The binder covers a surface of a universal stress protein from the Bacteroidota/Chlorobiota group, made up of strands, neighboring helices and loops, including the start of the chain. Every structure and outcome here is computed; no binder has been made or tested.

Target sequence: MKAPKTILVPIDMSAYSLVGIQYAQEIAELFDAGIIVLHVDDHHLKSTVPPDPRGRRETITKMVQHLLIDHDLVSHSVQIEVREGSPGVEIVRAAMALGADLIVMSSHGRSGLRHILMGSVAEKVVRLSKVPVLTIKPDEVRELIDITEEDIAHDLHAPI

Starting binder, 64 residues: MKEKEARFYFPVGRFEIHFFARNAKEALERFEMFEEILKRDLNEEELKKLEENREEIKKEYGIN

Predicted starting complex, target first:
């Protein structure tokens, strides 16, 4: 088995989901790999994405960029992808389409009835993925990415 | 699809690594690559559990 060269990191905009990027950066540095940060826009949820006359995809991409910058998670090897659909399926499809060798993600995401639960998404990804999947329990997430909870909750209107 | 692989997973403290491999030896070799990185974040009790799990895997699959 060869070291990964392309790491896919799905996120749902929650603080819990960002932990995957931090660990993916450690792995990428060791193996000289690239990172693709992926967000799947699930239209089933009531959206609080700010209006942007240029389109929803561009709005979401800018939100991801903002989150990465605010948490010092931006590097030369990070690419951002935004897709639409059911998160579990689209993550697996993206891994195949983008040639990812490893998926790194939080085992849990947002809590509450109005947000995507990364836990159920992670379970589906693990079940369906043909590439290795590394999951990370979020109970220690905030101690590793201790920047600001208000940054994450502020513009995404997500409860923590 | 064409390859007859089985799913393996290895818990390491707060992490779980999941992948397909053709056999337990291949699975353990893939796991050992990630294990060294993941160990850096483990406390003393988690490291002890990791060593116990490694020995159980080796015994279960007949690996030295």
């Amino acid at each position: 088995m060869k070291a990964p060269k392309t790491i896919l990191v799905p996120i749902d905009m929650s603080a819990y989901s960002l932990v995957g990027i931090q660990y993916a950066q450690e792995i990428a540095e060791l193996f000289d790999a690239g990172i693709i940060v992926l967000h799947v826009d699930d239209h089933h949820l009531k959206s609080t994405v700010p209006p942007d006359p240029r389109g929803r995809r561009e709005t979401i991409t800018k939100m991801v960029q903002h989150l990465l910058i605010d948490h010092d998670l931006v590097s030369h090897s990070v690419q951002i992808e935004v897709r639409e659909g059911s998160p579990g399926v689209e993550i697996v499809r993206a891994a195949m389409a983008l040639g990812a060798d490893l998926i790194v993600m939080s085992s849990h995401g947002r809590s509450g009835l109005r947000h995507i639960l990364m836990g159920s998404v992670a379970e589906k990804v693990v079940r369906l993925s043909k590439v290795p999947v590394l999951t990370i329990k979020p109970d220690e997430v905030r101690e590793l990415i201790d920047i600001t909870e208000e940054d994450i909750a502020h513009d995404l209107h997500a409860p923590i | 699809m064409k390859e007859k692989e089985a799913r393996f997973y290895f818990p390491v403290g707060r992490f779980e690594i999941h992948f397909f491999a053709r056999n337990a030896k291949e699975a353990l070799e893939r796991f050992e690559m990630f294990e060294e990185i993941l160990k850096r974040d483990l406390n003393e009790e988690e490291l002890k559990k990791l060593e116990e799990n490694r020995e159980e895997i080796k015994k279960e699959y007949g690996i030295n």

Mutations always belong to the binder. Each variant is built on the baseline, the best design so far, and compared with it. The starting binder has no reliable modelled placement on the target.

## Variant 1

Is F20Y a gain, a loss or neutral for binding?

Prediction: Neutral. The mutation adds a hydroxyl to a ring on the binder's second strand. Neither version settles on the target, so there are no dependable contacts to compare. F20 stays.

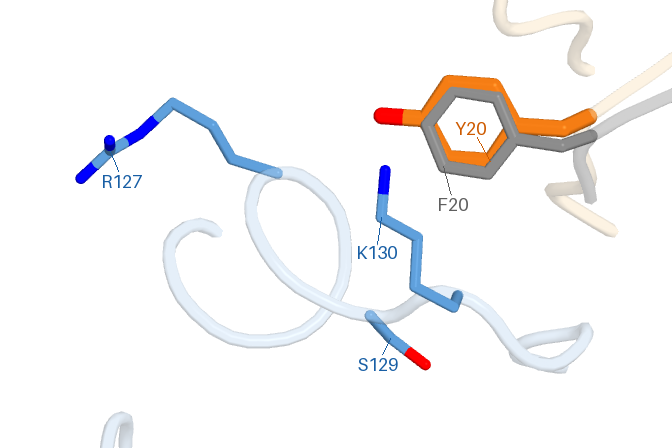
F20Y near target R127, S129 and K130, with the old side chain in gray, the new one in orange and target residues in blue. Throughout, dashed lines are the polar contacts of just the one model drawn; some don't hold up in repeat predictions, and the text doesn't count them.

## Variant 2

Does E16T+F19Y+E29D outperform the baseline at binding?

Prediction: Yes, by a wide margin. The binder now takes up a defined position. On its second strand, T16 forms backbone hydrogen bonds with target T135, and Y19 rests on target P132. D29, in the first helix, only grazes target M1. Threonine favors strands and may help the two backbones pair, but no mutation is isolated here. All three enter the baseline.

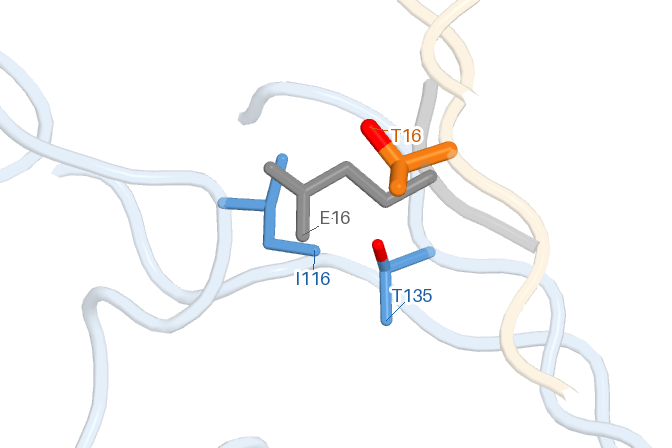
E16T beside target I116 and T135.

## Variant 3

Can R14P+R30K out-bind the baseline?

Prediction: No, it roughly ties. In the loop between the binder's strands, P14 gives up arginine's hydrogen bond to target Y23 and its packing against K137, touching target E140 and V141 instead. The backbone bond to K137 survives, which may explain the tolerance. K30 lies against target M1, as R30 does. Neither mutation is kept.

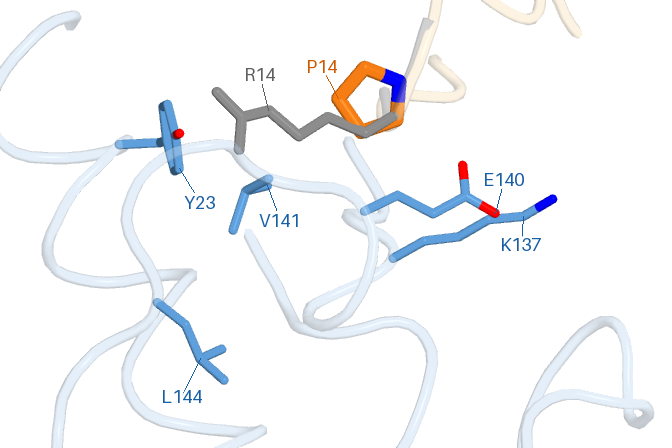
R14P among target Y23, K137, E140 and V141.

## Variant 4

Would F34M disrupt binding?

Prediction: No, it enhances binding. F34, in the first helix, sits against target P4 and L102, whereas M34 just brushes L102. Elsewhere, binder R7 and I17 gain contact with target L128 and L134 respectively, while R14 and I37 lose some packing. A flexible methionine may let the binder seat better than a rigid ring does. M34 is carried forward.

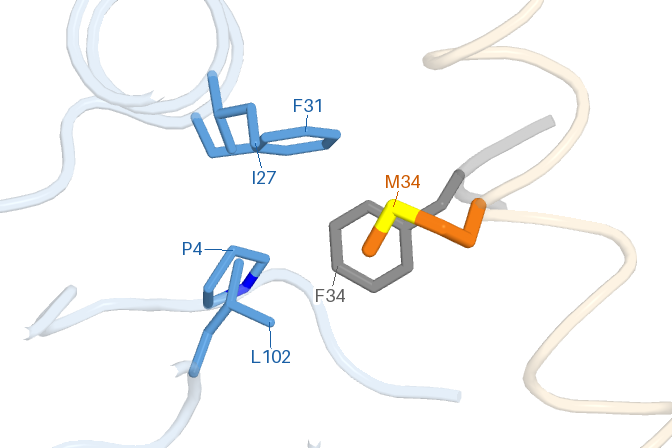
F34M with target P4, I27, F31 and L102.

## Variant 5

Is R7M+R14Y+M33S a gain, a loss or neutral?

Prediction: A large loss, with no reliable placement left. In the baseline, R7 on the first strand hydrogen-bonds to the target backbone from V126 to S129, R14 pairs with the backbone of target K137, and M33 touches target M1. Methionine cannot reproduce arginine's side-chain bonds, and serine offers little nonpolar surface, but the cause cannot be singled out. The baseline stands.

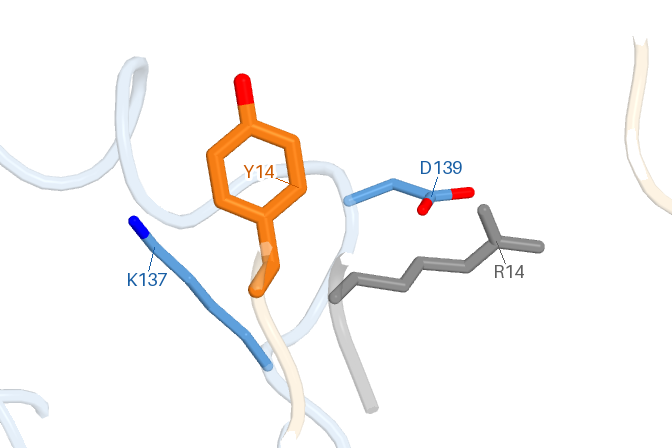
R14Y near target K137 and D139, with the variant laid onto the baseline's pose.

## Variant 6

Does R14D+F15Y outperform the baseline?

Prediction: No, it does far worse, and its position becomes uncertain. Binder F15 nestles against target Y23, L134 and I136, a largely nonpolar patch where an added hydroxyl may be costly. D14 also puts a negative charge near target D139. Either could be responsible, and both are discarded.

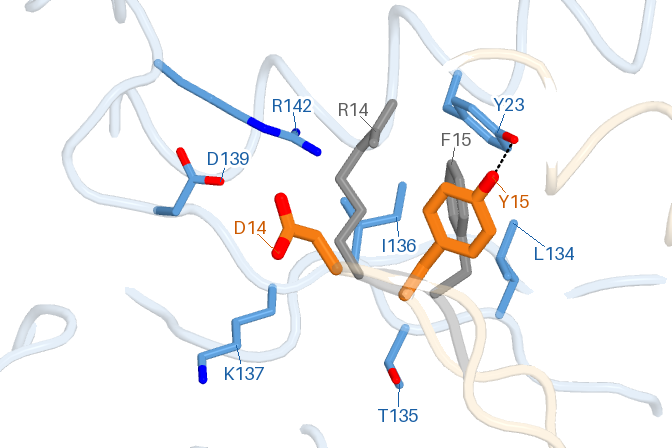
R14D and F15Y with target Y23, L134, I136, K137 and D139.

## Variant 7

Can Y19F+M34F out-bind the baseline?

Prediction: No, it falls far short. F19 still meets target P132, and F34 reaches target M1, L102 and P132. However, the binder shifts, and R7 loses its bond to target V126 and its packing against R127 and L128. Evidently, more contact at one position need not improve the overall fit. Both mutations undo earlier changes, and Y19 and M34 stay.

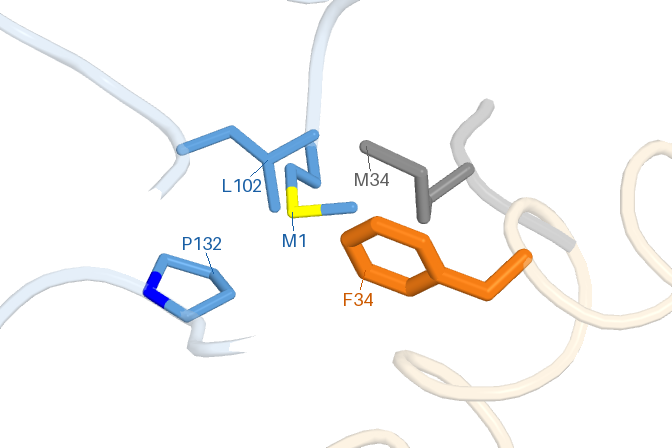
M34F with target M1, L102 and P132.

## Variant 8

Would R14Y+I17F+H18I disrupt binding?

Prediction: Yes, severely, leaving no settled arrangement. On the baseline's second strand, I17 touches target L134, while H18 lies against target V126 and V133, pairs with the V133 backbone and hydrogen-bonds to T135. A bulkier residue at 17 and a branched one at 18 may crowd this seam, though R14Y could also contribute. None is kept.

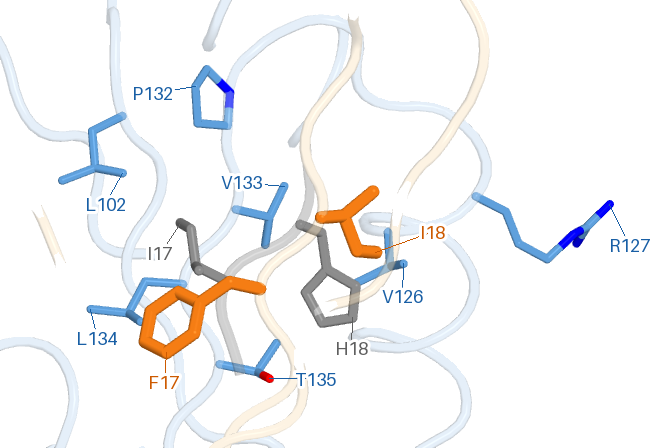
I17F and H18I by target V126, V133, L134 and T135, with the variant laid onto the baseline's pose.

## Variant 9

Is R14Y+I17A+H18P a gain, a loss or neutral?

Prediction: A large loss, again without a dependable placement. Alanine shortens the side chain that reaches target L134. Proline lacks a backbone NH and suits strands poorly, so it probably disturbs pairing with target V133. Every variant carrying R14Y fares badly, but it never appears alone. The baseline is unchanged.

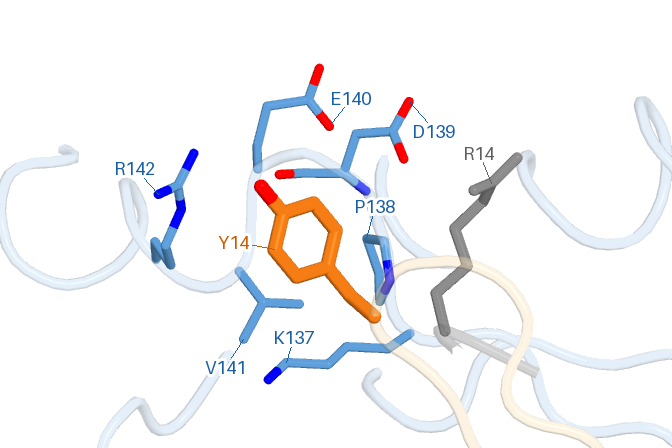
R14Y near target K137 through R142, with the variant laid onto the baseline's pose.

## Variant 10

Does A6Q outperform the baseline?

Prediction: No, they perform about alike. Neither alanine nor glutamine at this first-strand position makes lasting contact with the target, so the longer polar side chain apparently has little to offer. A6 stays.

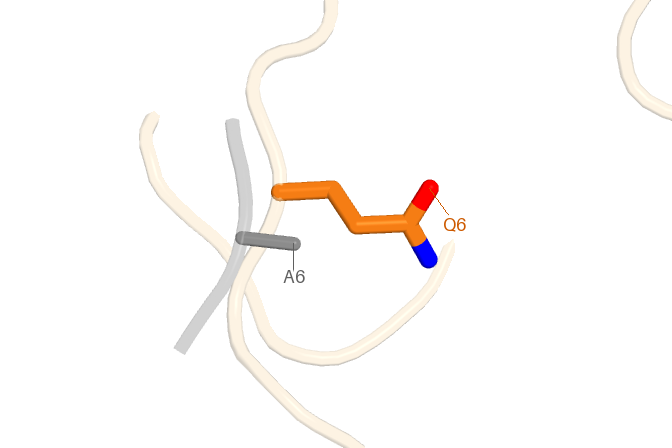
A6Q, with no target residue close enough to draw.

## Variant 11

Can F10Y out-bind the baseline?

Prediction: Yes, it can. Neither ring at this first-strand position steadily touches the target, so the effect seems indirect. Binder R14 gains contact with target I136 and a further bond to the K137 backbone, and binder R30 now bonds to the backbone of target K130. Meanwhile R7 loses packing, and T16 gives up part of its bonding to target T135. How the hydroxyl causes this is unclear. Y10 joins the baseline.

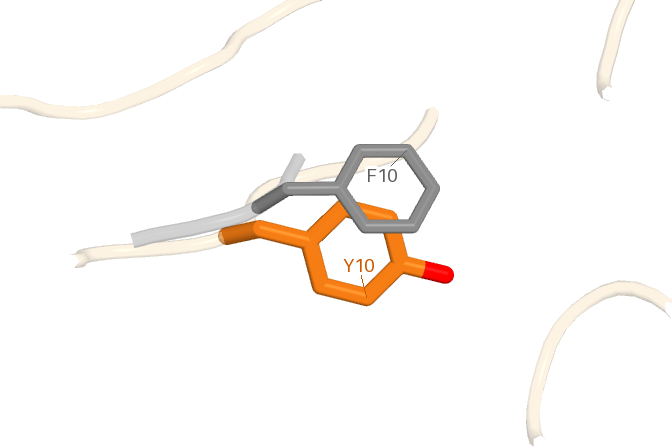
F10Y, with no target residue near enough to show.

## Variant 12

Would M1D+H18A disrupt binding?

Prediction: No, binding improves. Binder position 1 has no steady target contact in either form. A18 loses histidine's hydrogen bond to target T135 and its packing against V133 and T135, yet keeps the V126 contact and the backbone bond to V133. Binder T16 now reaches target M118, and M34 reaches V133. The small alanine may allow a snugger fit, although M1D could share the credit. Both are carried forward.

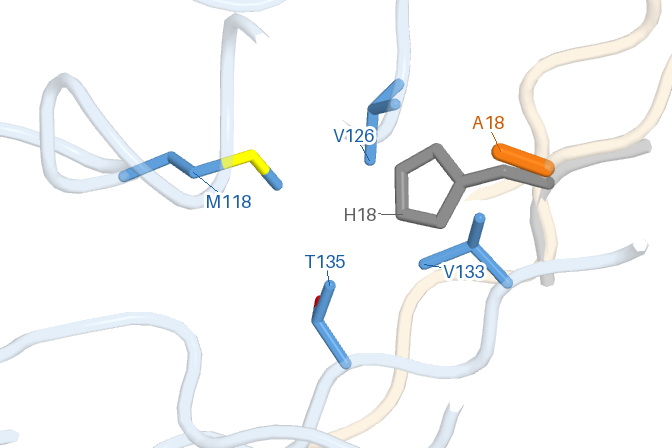
H18A with target M118, V126, V133 and T135.

## Variant 13

Is R7I+I37Q a gain, a loss or neutral?

Prediction: A large loss, and the binder no longer docks convincingly. Isoleucine cannot make R7's hydrogen bonds to the backbone of target R127, L128 and S129. In the first helix, I37 sits among target Y23, I27 and F31, a greasy pocket likely to suit polar glutamine poorly. The two effects are not separated, and neither mutation is kept.

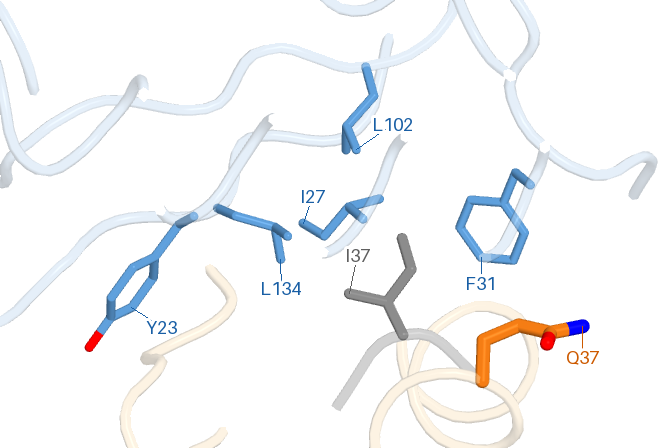
I37Q with target Y23, I27, F31, L102 and L134.

## Variant 14

Does K48E outperform the baseline?

Prediction: No, they come out about level. This position in the binder's second helix makes no sustained target contact before or after, which probably explains why even a charge reversal matters little. K48 remains.

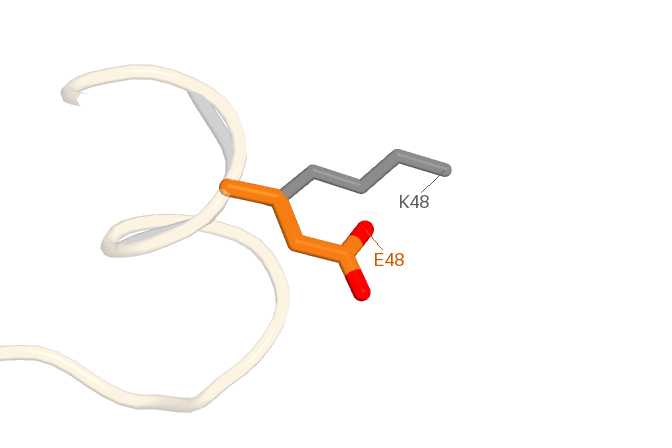
K48E, with no target residue within drawing range.

## Variant 15

Can R30Y out-bind the baseline?

Prediction: No, it falls well short and loses its defined placement. R30 reaches from the first helix to bond with the backbone of target K130 while lying against P132. This mutation stands alone, so the loss belongs to it. Since lysine is tolerated in variant 3, on an earlier baseline, a long, flexible, positive side chain seems to fit better than a stiff ring. R30 stays.

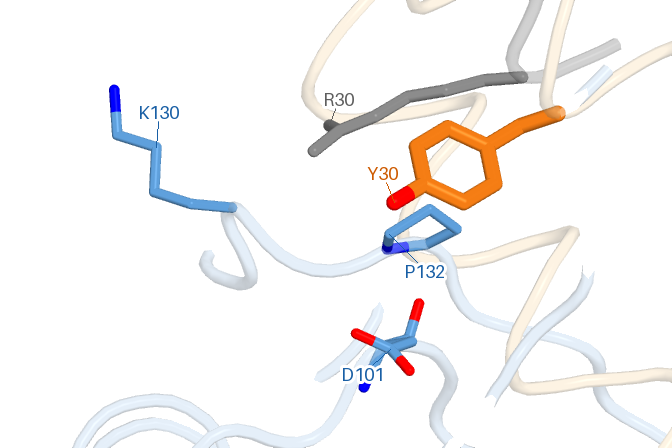
R30Y near target D101, K130 and P132, with the variant laid onto the baseline's pose.

## Variant 16

Would R14E+M33H+I37P disrupt binding?

Prediction: Yes, badly, with no trustworthy placement remaining. Baseline R14 forms a salt bridge with target D139, despite the like charge of target R142 nearby, and glutamate would repel D139. Histidine is more polar than M33, which nestles against target M1, P4 and P132. Proline may bend the helix where I37 meets its pocket. Any of these could matter, and all are dropped.

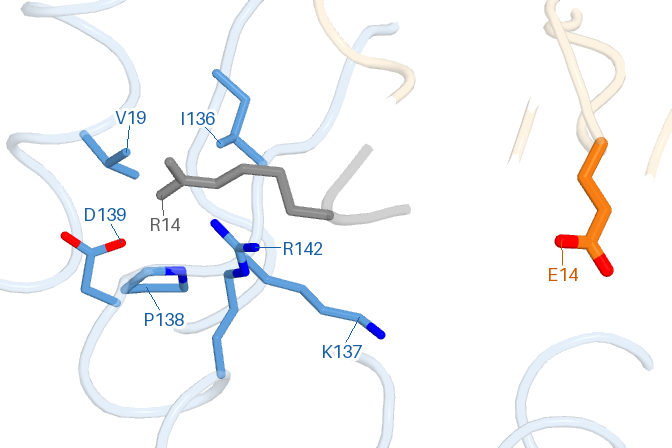
R14E near target I136, K137, D139 and R142, with the variant laid onto the baseline's pose.

## Variant 17

Is E32Y a gain, a loss or neutral?

Prediction: Neutral. Glutamate and tyrosine at this first-helix position both lean on target M1. The ring finds no new partner, suggesting that this contact is undemanding. E32 is retained.

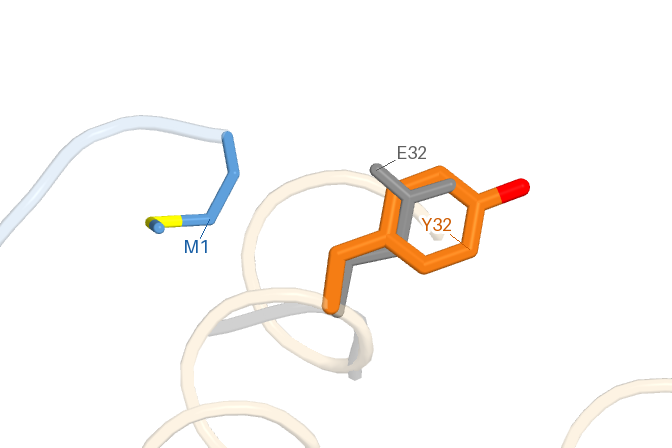
E32Y beside target M1.

## Variant 18

Does F20L+R40Q+D41L outperform the baseline?

Prediction: No, it does much worse and has no clear position. Baseline F20 rests against target K130. In the loop after the first helix, R40 touches target L30 and D41 hydrogen-bonds to target Y23. Leucine at 41 removes a like charge near target E26 but cannot make that side-chain bond, and the other mutations shrink contacting residues. Their individual costs are unknown, and none is kept.

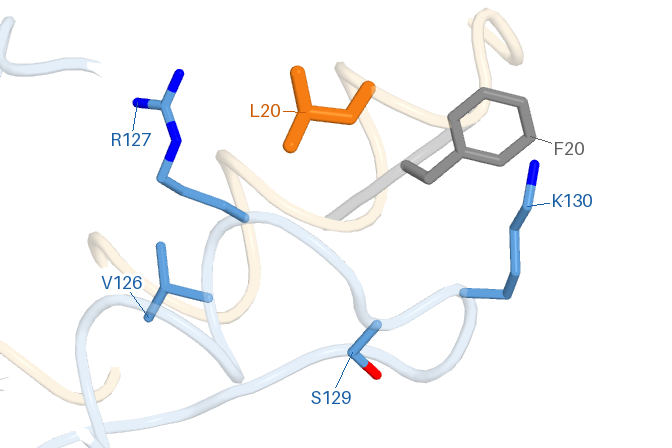
F20L near target V126, R127, S129 and K130, with the variant laid onto the baseline's pose.

## Variant 19

Can R7A out-bind the baseline?

Prediction: No, it about ties. Alanine gives up the bonds to the backbone of target R127, L128 and S129, and binder F20 loses touch with target K130. These contacts therefore appear dispensable here. That points toward I37Q as the problem in variant 13, although isoleucine at 7 could carry its own penalty. R7 stays.

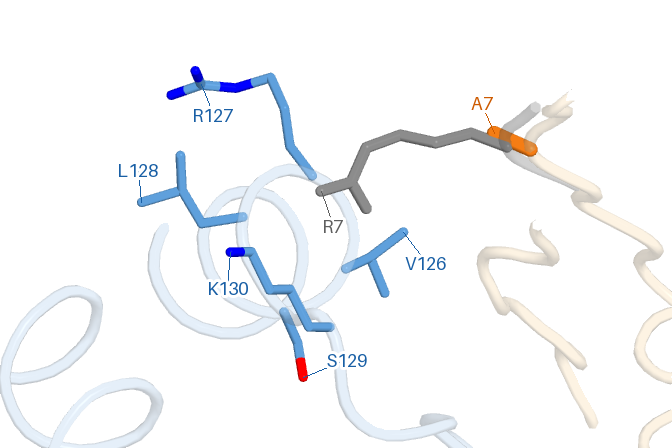
R7A with target V126 through K130.

## What this target wants

The best design is variant 12, carrying M1D+F10Y+E16T+H18A+F19Y+E29D+F34M. It has a confidently modelled interface and is predicted to bind far better than the start.

Final binder: DKEKEARFYYPVGRFTIAYFARNAKEALDRFEMMEEILKRDLNEEELKKLEENREEIKKEYGIN

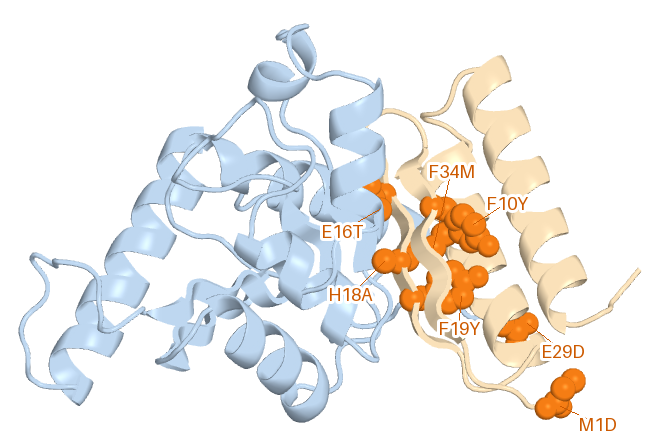
The final complex, with the target in pale blue, the binder in pale orange and side chains that differ from the start as orange spheres.

The predictions favor a binder strand whose backbone pairs with target V133 and T135, extended by a bond from binder position 14 to target K137. Along it, the preferred combination has phenylalanine at 15 against target Y23, L134 and I136, threonine at 16, a small alanine at 18, and tyrosine at 19 over target P132. Tyrosine at 10 seems to help indirectly.

Beside that strand, they favor a helix with a nonpolar face: M33 against target M1, P4 and P132, flexible M34 against L102 and P132 through L134, I37 among Y23, I27 and F31, and L38 against Y23 and L134. Polar contacts line the edges, with binder R30 reaching the backbone of target K130, R14 meeting D139, and D41 bonding to Y23. Binder positions 6, 32 and 48 tolerate the changes tried, and position 7 tolerates alanine.

The predictions most clearly disfavor tyrosine at 30 and prefer methionine to phenylalanine at 34. On weaker evidence from combined mutations, they also argue against tyrosine or an acid at 14, proline in the pairing strand or contacting helix, and added polarity at 15, 33 or 37.